# Side-chain chemistry at a nanobody interface with a DUF3892 protein

A site that mixes acidic, basic and nonpolar side chains with exposed backbone poses a problem of balance: a binder must cover the oily surface while compensating the polar groups it removes from water. The target here, a DUF3892 domain-containing protein from Bacillaceae, presents such a site. All structures and binding changes described are computational predictions, and none has been checked by measurement.

Target sequence: MNEQETFVAVQKNHEGAIINFKTSTGRVLSYRKAMMEIENGLIANASIFSDETGECSICATSSDRSIDELPLFF

Starting nanobody (VHH) sequence: QVQLQESGGGLVQPGGSLRLSCAASGSISSFDELGWYRQAPGKQREQVATIYKSGSTDYADSVKGRFTISRDNAKNTVYLQMNSLKPEDTAVYYCNALKPISIGVYHDSWGQGTQVTVSS

A model of the two together, with the target as the first chain:
Amino acid sequence: MNEQETFVAVQKNHEGAIINFKTSTGRVLSYRKAMMEIENGLIANASIFSDETGECSICATSSDRSIDELPLFF
Amino acid sequence: QVQLQESGGGLVQPGGSLRLSCAASGSISSFDELGWYRQAPGKQREQVATIYKSGSTDYADSVKGRFTISRDNAKNTVYLQMNSLKPEDTAVYYCNALKPISIGVYHDSWGQGTQVTVSS
Repeated sequence: MNEQETFVAVQKNHEGAIINFKTSTGRVLSYRKAMMEIENGLIANASIFSDETGECSICATSSDRSIDELPLFF
Repeated sequence: QVQLQESGGGLVQPGGSLRLSCAASGSISSFDELGWYRQAPGKQREQVATIYKSGSTDYADSVKGRFTISRDNAKNTVYLQMNSLKPEDTAVYYCNALKPISIGVYHDSWGQGTQVTVSS
């Protein structure tokens, strides 16, 4: 079985958009790297929503919580 | 929406060099992340190099010291200089651009890819 990590904190730019994720093992991933880790099945608490226009989001896998509600890190 | 077109791929001997270009149909100065990714047959796509809006860069361990990412905002072009090429660098190389367009929504643009083959 693969061991998965979780996203535990986020870093946001001055406009409030997430630019980095911190994982449960302390790694810091840019948004694109975070998407790739999700695509590779390495993140337990997030998934990717994308549409046909090329717009995409990293979302929590549970409807109970939003990725935007994760603690901030600096 | 920004369209990306890679060029500069080809066949090269081990130890050789190639310079890849990624031409964008619009401005790249506002994108948070611009990068090069590669995929060999039967393998997952992997990060090669990223250049951030701040100008900072990062690289996959396997290419550090050999590859250099750069950008020219006036030409809306991202480059990958690849030196000391090895057979394990053989892959299709893709350009990617990512920017936030609102809170929680991002625009993710990929090119069609350019083949790099390193073979004696």

Numbering is sequential along each chain and follows no antibody scheme. Initially, the nanobody's CDR1, CDR2 and framework meet the region around target Tyr31 and Arg32, in a helix, while CDR3 spans that helix, the loop at target Ala17 and the strand from Gly54 to Ser57. Each mutant carries swaps in the nanobody and is compared with its parent, the best sequence so far, here called the working design.

## CDR1, CDR2 and the centre of the interface

The mutant E33Y/P100M/I101Y is a far poorer predicted binder. In the working design, Glu33 hydrogen-bonds to target Ser30 and the backbone of Tyr31 and Arg32, while Pro100 rests on target Ala17 and Ile101 on target Glu55. The mutant cannot be placed reliably. Losing a carboxylate suited to backbone amides may matter, but the swaps cannot be separated.

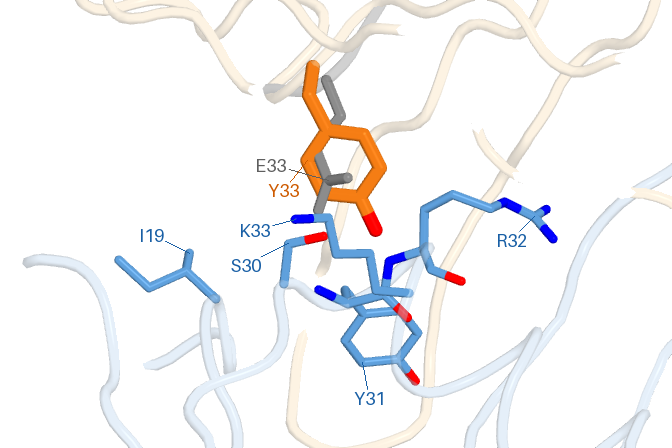
E33Y is laid onto the earlier pose near target Ser30, Tyr31 and Arg32, with the old side chain gray, the new one orange and target residues blue. Each close-up shows one of several predicted models, with close polar atoms joined by dashes; the description keeps to bonds found in a majority of the models.

With Y52R, predicted affinity is essentially unchanged. Like the tyrosine, the CDR2 arginine lies against target Ser30, and it adds hydrogen bonds to target Asn20 and the Ile19 backbone. Binder Glu33 loses its bond to the target Tyr31 backbone, perhaps offsetting the gain, and the swap is not kept.

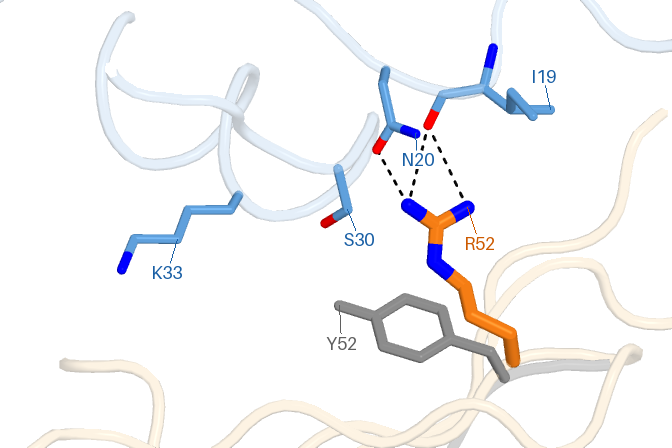
Y52R is shown with target Ile19, Asn20 and Ser30.

Combining D32V, Y106A and D108Q is predicted to diminish binding greatly. Binder Asp32 only grazes the target, but Tyr106 contacts target Tyr31 and hydrogen-bonds to the Ile18 backbone, and binder Asp108 forms a salt bridge with target Arg32. No dependable model of the complex emerges; removing both the ring and the charge is a plausible cause.

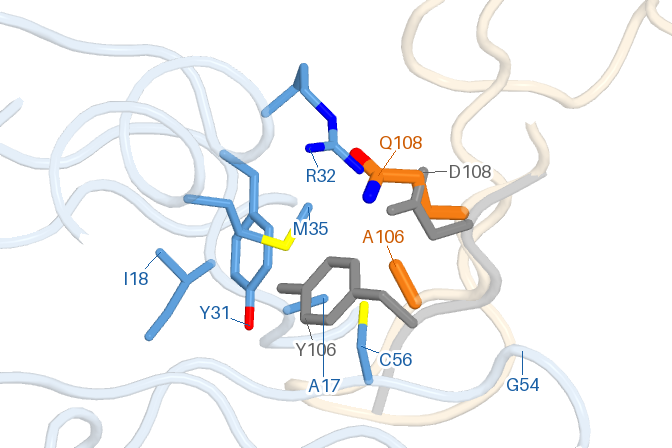
Y106A and D108Q are laid onto the earlier pose near target Ile18, Tyr31 and Arg32.

For D58G with Y106F, predicted affinity is much lower. Glycine cannot make the salt bridge from binder Asp58 to target Lys33, and phenylalanine lacks a hydroxyl to offer the target Ile18 backbone. The mutant's placement is uncertain, and either loss could be responsible.

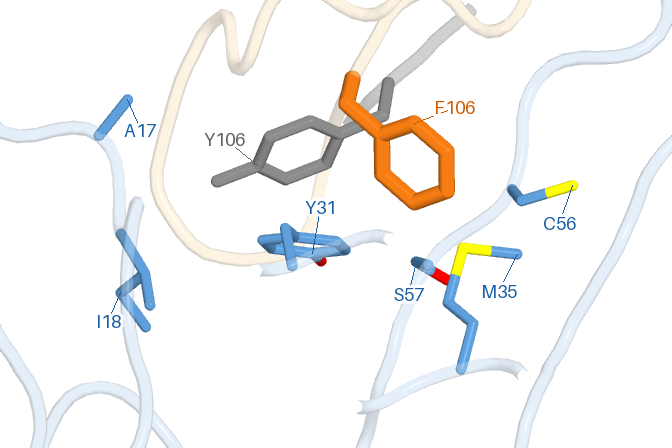
Y106F is shown among target Ile18, Tyr31, Met35 and Cys56.

## CDR3 along the target strand

V105R is predicted to boost binding. The valine makes only van der Waals contact with target Glu55, whereas arginine forms a salt bridge with it, and framework Trp110 gains contact with target Met36. A long, positive side chain appears to suit this acidic part of the strand. Arg105 enters the working design.

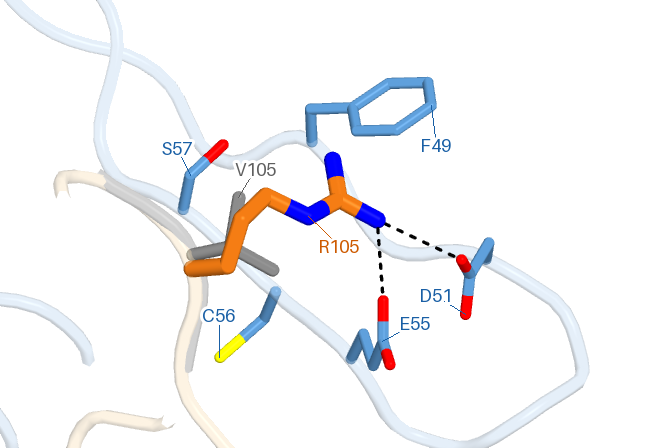
V105R is shown beside target Asp51, Glu55 and Ser57.

When G104Y and Y106P are made together, predicted affinity falls steeply. Binder Gly104 now only brushes the strand, and its replacement makes a backbone hydrogen bond to target Ser57. Pro106 still touches target Tyr31 but loses the bonds to the Ile18 and Cys56 backbones, and the nanobody shifts. Proline has neither a hydroxyl nor an amide hydrogen, which probably makes it ill suited here.

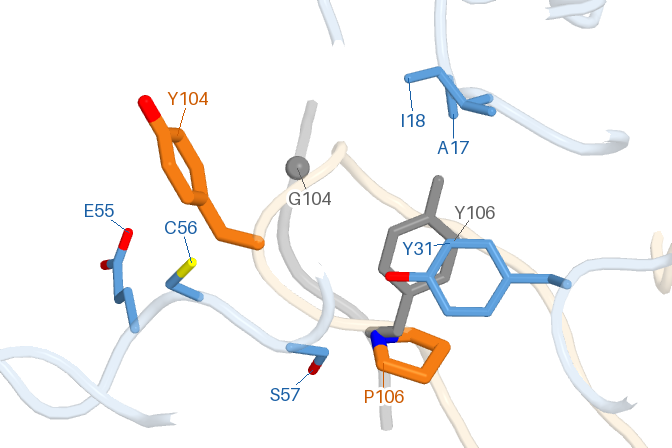
G104Y and Y106P are shown with target Ile18, Tyr31, Cys56 and Ser57.

G104V alone gives a poorer predicted binder. Valine reaches target Asp68 in place of glycine's faint contact with the strand, but framework Gln44, Arg45 and Gln47 lose touch with target Asn40, Met36 and Lys33, respectively. In this background, the added side chain seems to cost contacts elsewhere.

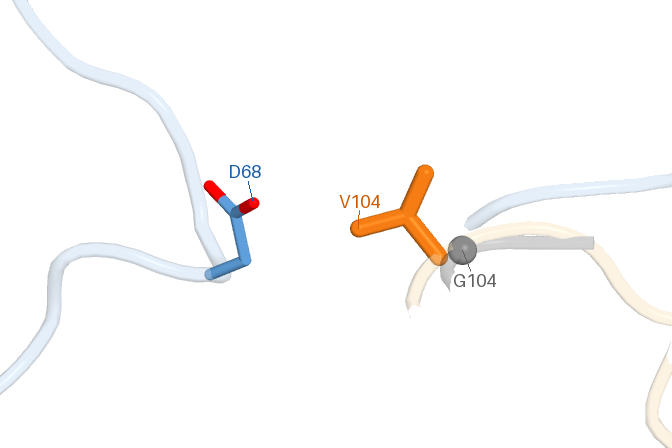
G104V is shown with target Asp68.

Pairing S102R with G104V lowers predicted affinity sharply. Binder Ser102 has no persistent partner and Gly104 only a marginal one. With no trustworthy placement for the mutant, contacts do not explain the size of the drop.

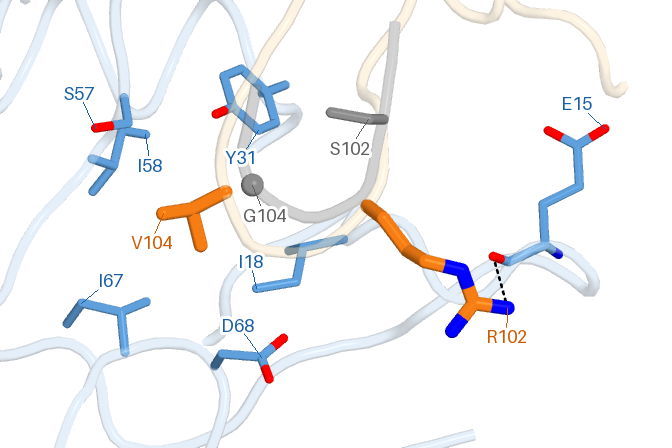
S102R and G104V are shown with target Glu15, Tyr31, Ile67 and Asp68.

Pairing S102R with H107R raises predicted affinity. Previously unengaged, position 102 now forms a salt bridge with target Glu55. Binder Arg107 also bridges to Glu55, which histidine merely touches, and hydrogen-bonds to the target Thr53 backbone. Binder Arg105 gives up its own bridge, so the arginines appear partly to compete for the carboxylate. Both swaps join V105R in the working design.

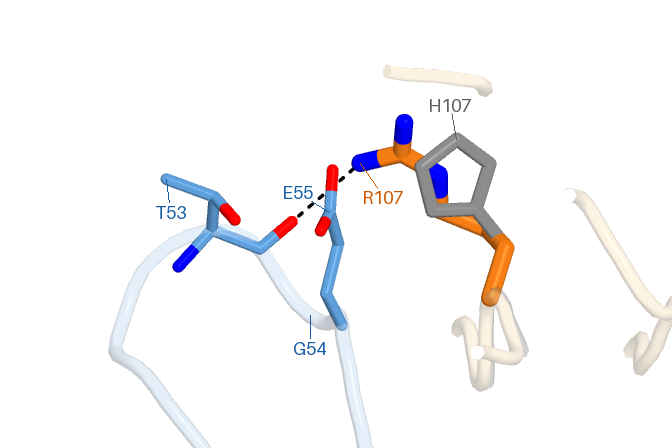
H107R is shown beside target Thr53, Gly54 and Glu55.

## CDR3 between the helix and the strand

The L98S/I101R mutant is a much poorer predicted binder. In the working design, Leu98 lies against target Tyr31 and Arg32, and Ile101 against target Glu55. The mutant has no well-defined binding mode. Both swaps replace hydrocarbon with polar groups, suggesting that nonpolar packing matters at one or both positions.

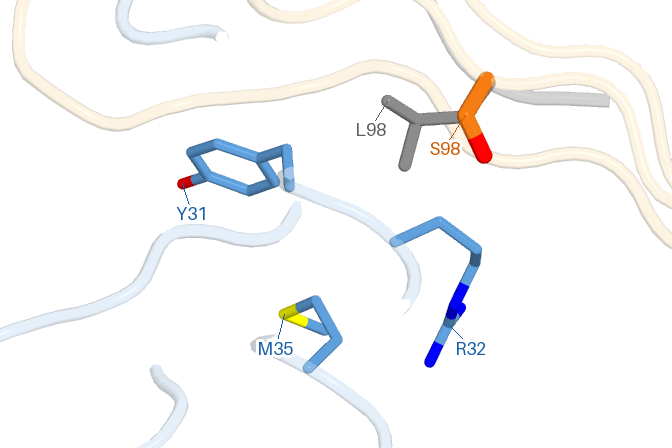
L98S is shown with target Tyr31, Arg32 and Met35.

Together, S54D, Y106F and R107N are predicted to diminish binding severely. Binder position 54 makes no lasting contact before or after. Phe106 nestles against target Tyr31, Met35 and Cys56 but loses the hydrogen bonds to Ile18 and Cys56, while binder Asn107 retains neither link to target Thr53 or Glu55. The nanobody moves, and the loss of these polar anchors is the likely cost.

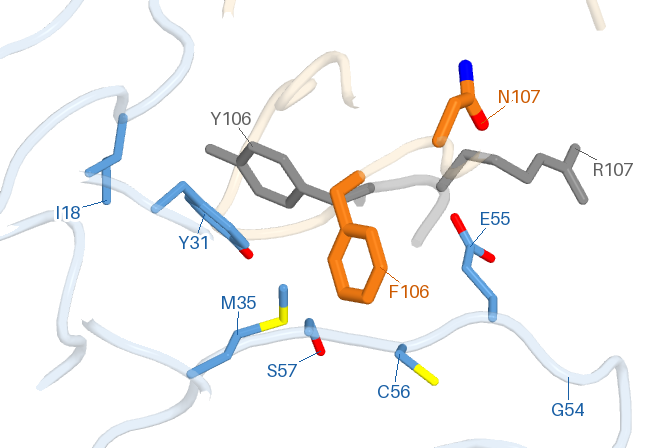
Y106F and R107N are shown with target Ile18, Tyr31, Glu55 and Cys56.

With L98E alone, predicted affinity is far lower. The swap puts a carboxylate where leucine covers target Tyr31 and Arg32, and the complex can no longer be modelled with confidence. Although that arginine is positive, the position seems to need nonpolar surface, perhaps because stripping water from glutamate costs more than an ion pair could repay.

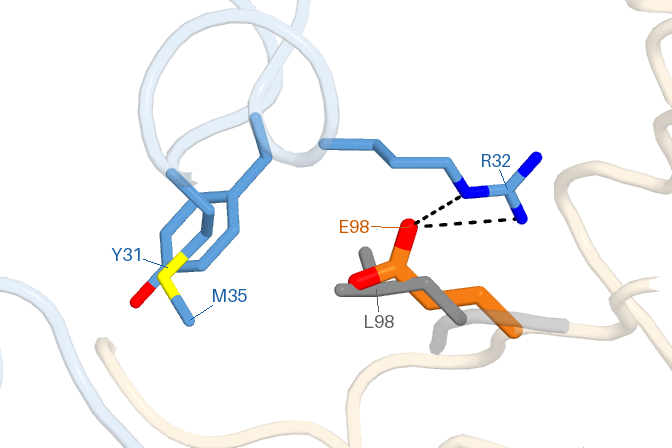
L98E is shown with target Tyr31, Arg32 and Met35.

Y106R yields a poorer predicted binder. Arginine preserves the contact with target Tyr31 and the hydrogen bonds to the Ile18 and Cys56 backbones. Elsewhere, binder Arg105 regains its bridge to target Glu55, and Ile103 leaves target Ala17. Such similar contacts explain little, though a rigid ring may fit better than a flexible, charged chain.

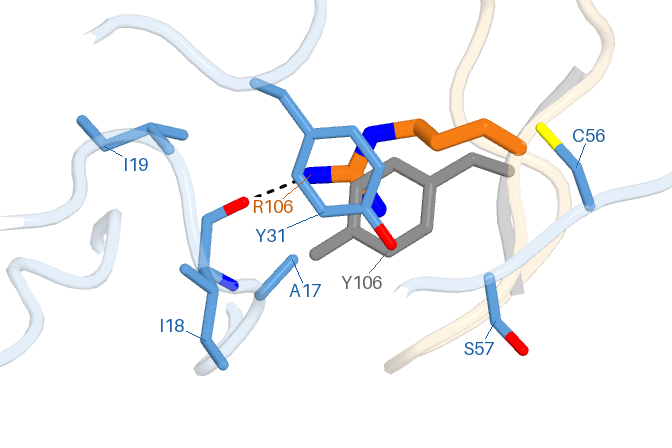
Y106R is shown among target Ala17, Ile18, Tyr31 and Cys56.

After the swap R102N, predicted affinity falls. The salt bridge to target Glu55 disappears, and asparagine only skims target Ala17. The nanobody repositions, with framework Tyr37 and Gln47 losing target Met36 and Lys33. This single swap supports a contribution from Arg102 itself, presumably through its reach and charge.

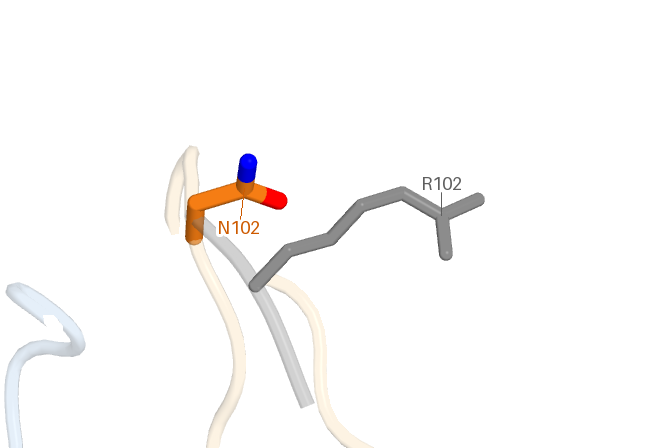
R102N is shown with the old binder laid onto the new pose.

## The interface rim and CDR3

The D32E/K53R/G104V mutant is a better predicted binder. In CDR1, the longer Glu32 settles against target Ile19, which aspartate hardly reaches. In CDR2, Arg53 forms a salt bridge with target Glu15, where lysine has no steady partner. Binder Val104 contacts target Ile67 and hydrogen-bonds through its backbone to target Tyr31, and binder Ile103 pairs with the target Ile18 backbone. Some contacts lapse, including the bond from binder Glu33 to target Ser30.

All three swaps enter the working design, and none can be credited alone. Given the earlier G104V mutants, the effect of valine may depend on the surrounding sequence.

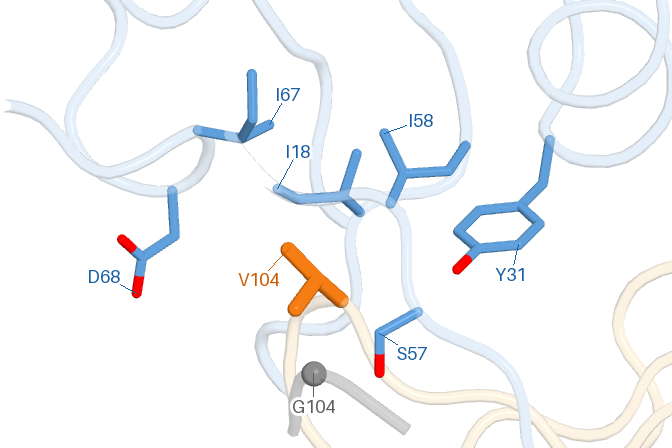
G104V is shown with target Tyr31, Ile67 and Asp68.

I101E is predicted to diminish binding strongly. Isoleucine leans on target Glu55, whereas glutamate leaves it and scarcely meets target Ala17. The backbone pairing of binder Ile103 with target Ile18 also breaks. Repulsion between carboxylates, together with lost nonpolar contact, is a reasonable explanation.

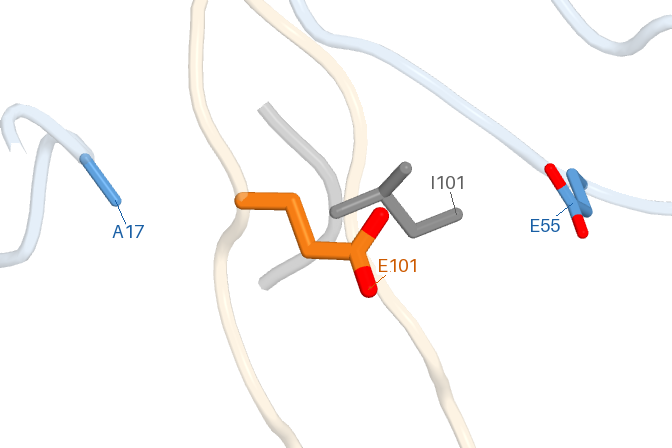
I101E is shown with target Ala17 and Glu55.

D58N with I101V leaves predicted affinity about level. Valine maintains isoleucine's contact with target Glu55. Binder Asn58 gives up the salt bridge to target Lys33, while binder Glu33 recovers its bond to target Ser30. The bridge thus appears dispensable in this setting, but neither swap is carried forward.

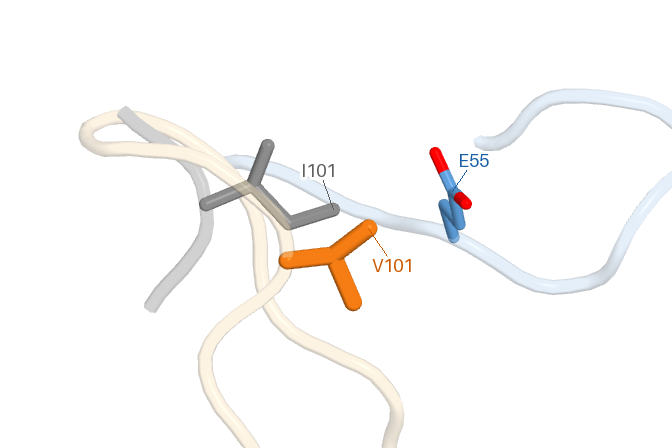
I101V is shown beside target Glu55.

For Y106L with R107K, predicted affinity is lower. Leucine contacts target Tyr31 and Met35 and keeps the backbone pairing with Cys56, but loses the bond to Ile18. Lysine, despite its charge, holds neither target Glu55 nor Thr53. The hydrogen-bonding groups of tyrosine, arginine or both probably supply something these replacements lack.

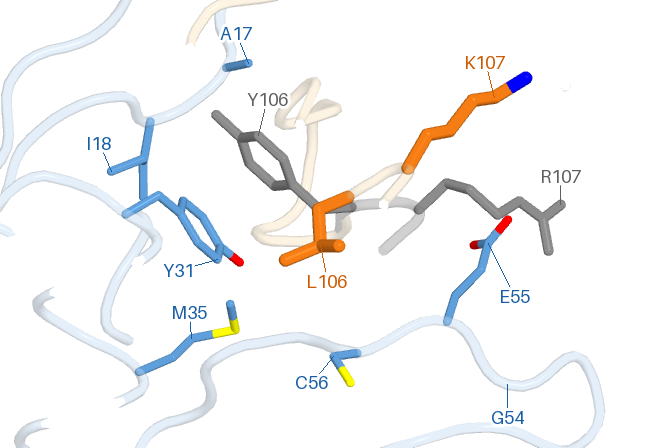
Y106L and R107K are shown with target Ile18, Tyr31, Met35 and Glu55.

## The whole interface

The best design overall carries D32E, K53R, S102R, G104V, V105R and H107R. It is a far better predicted binder than the starting nanobody, and its interface is modelled with confidence.

Final sequence: QVQLQESGGGLVQPGGSLRLSCAASGSISSFEELGWYRQAPGKQREQVATIYRSGSTDYADSVKGRFTISRDNAKNTVYLQMNSLKPEDTAVYYCNALKPIRIVRYRDSWGQGTQVTVSS

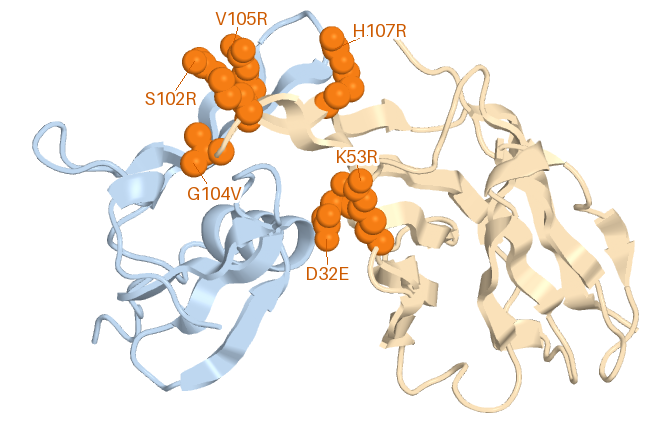
The final complex is shown with the target pale blue, the binder pale orange and the side chains that differ from the start as orange spheres.

The predictions favor an interface carried mainly by CDR3. Against the target helix at Tyr31, they favor nonpolar leucine at binder position 98 and tyrosine at 106, which combines ring contact with a bond to the target Ile18 backbone. Around target Glu55, they favor arginines at 102, 105 and 107, with a branched aliphatic residue, isoleucine or valine, at 101.

Every improved design also retains backbone pairing from binder positions 106 and 108 to the target strand, along with acidic Glu33 and Asp108 near target Arg32, although neither acid is varied alone. At the rim, binder Glu32, Arg53 and Val104 are favored as a set, reaching target Ile19, Glu15 and Ile67.

The predictions disfavor acidic residues at binder positions 98 and 101, replacement of Tyr106, and exchange of Arg102 for a short, neutral side chain. Added bulk at 104 fares poorly outside that rim set, so it is best judged together with its accompanying swaps.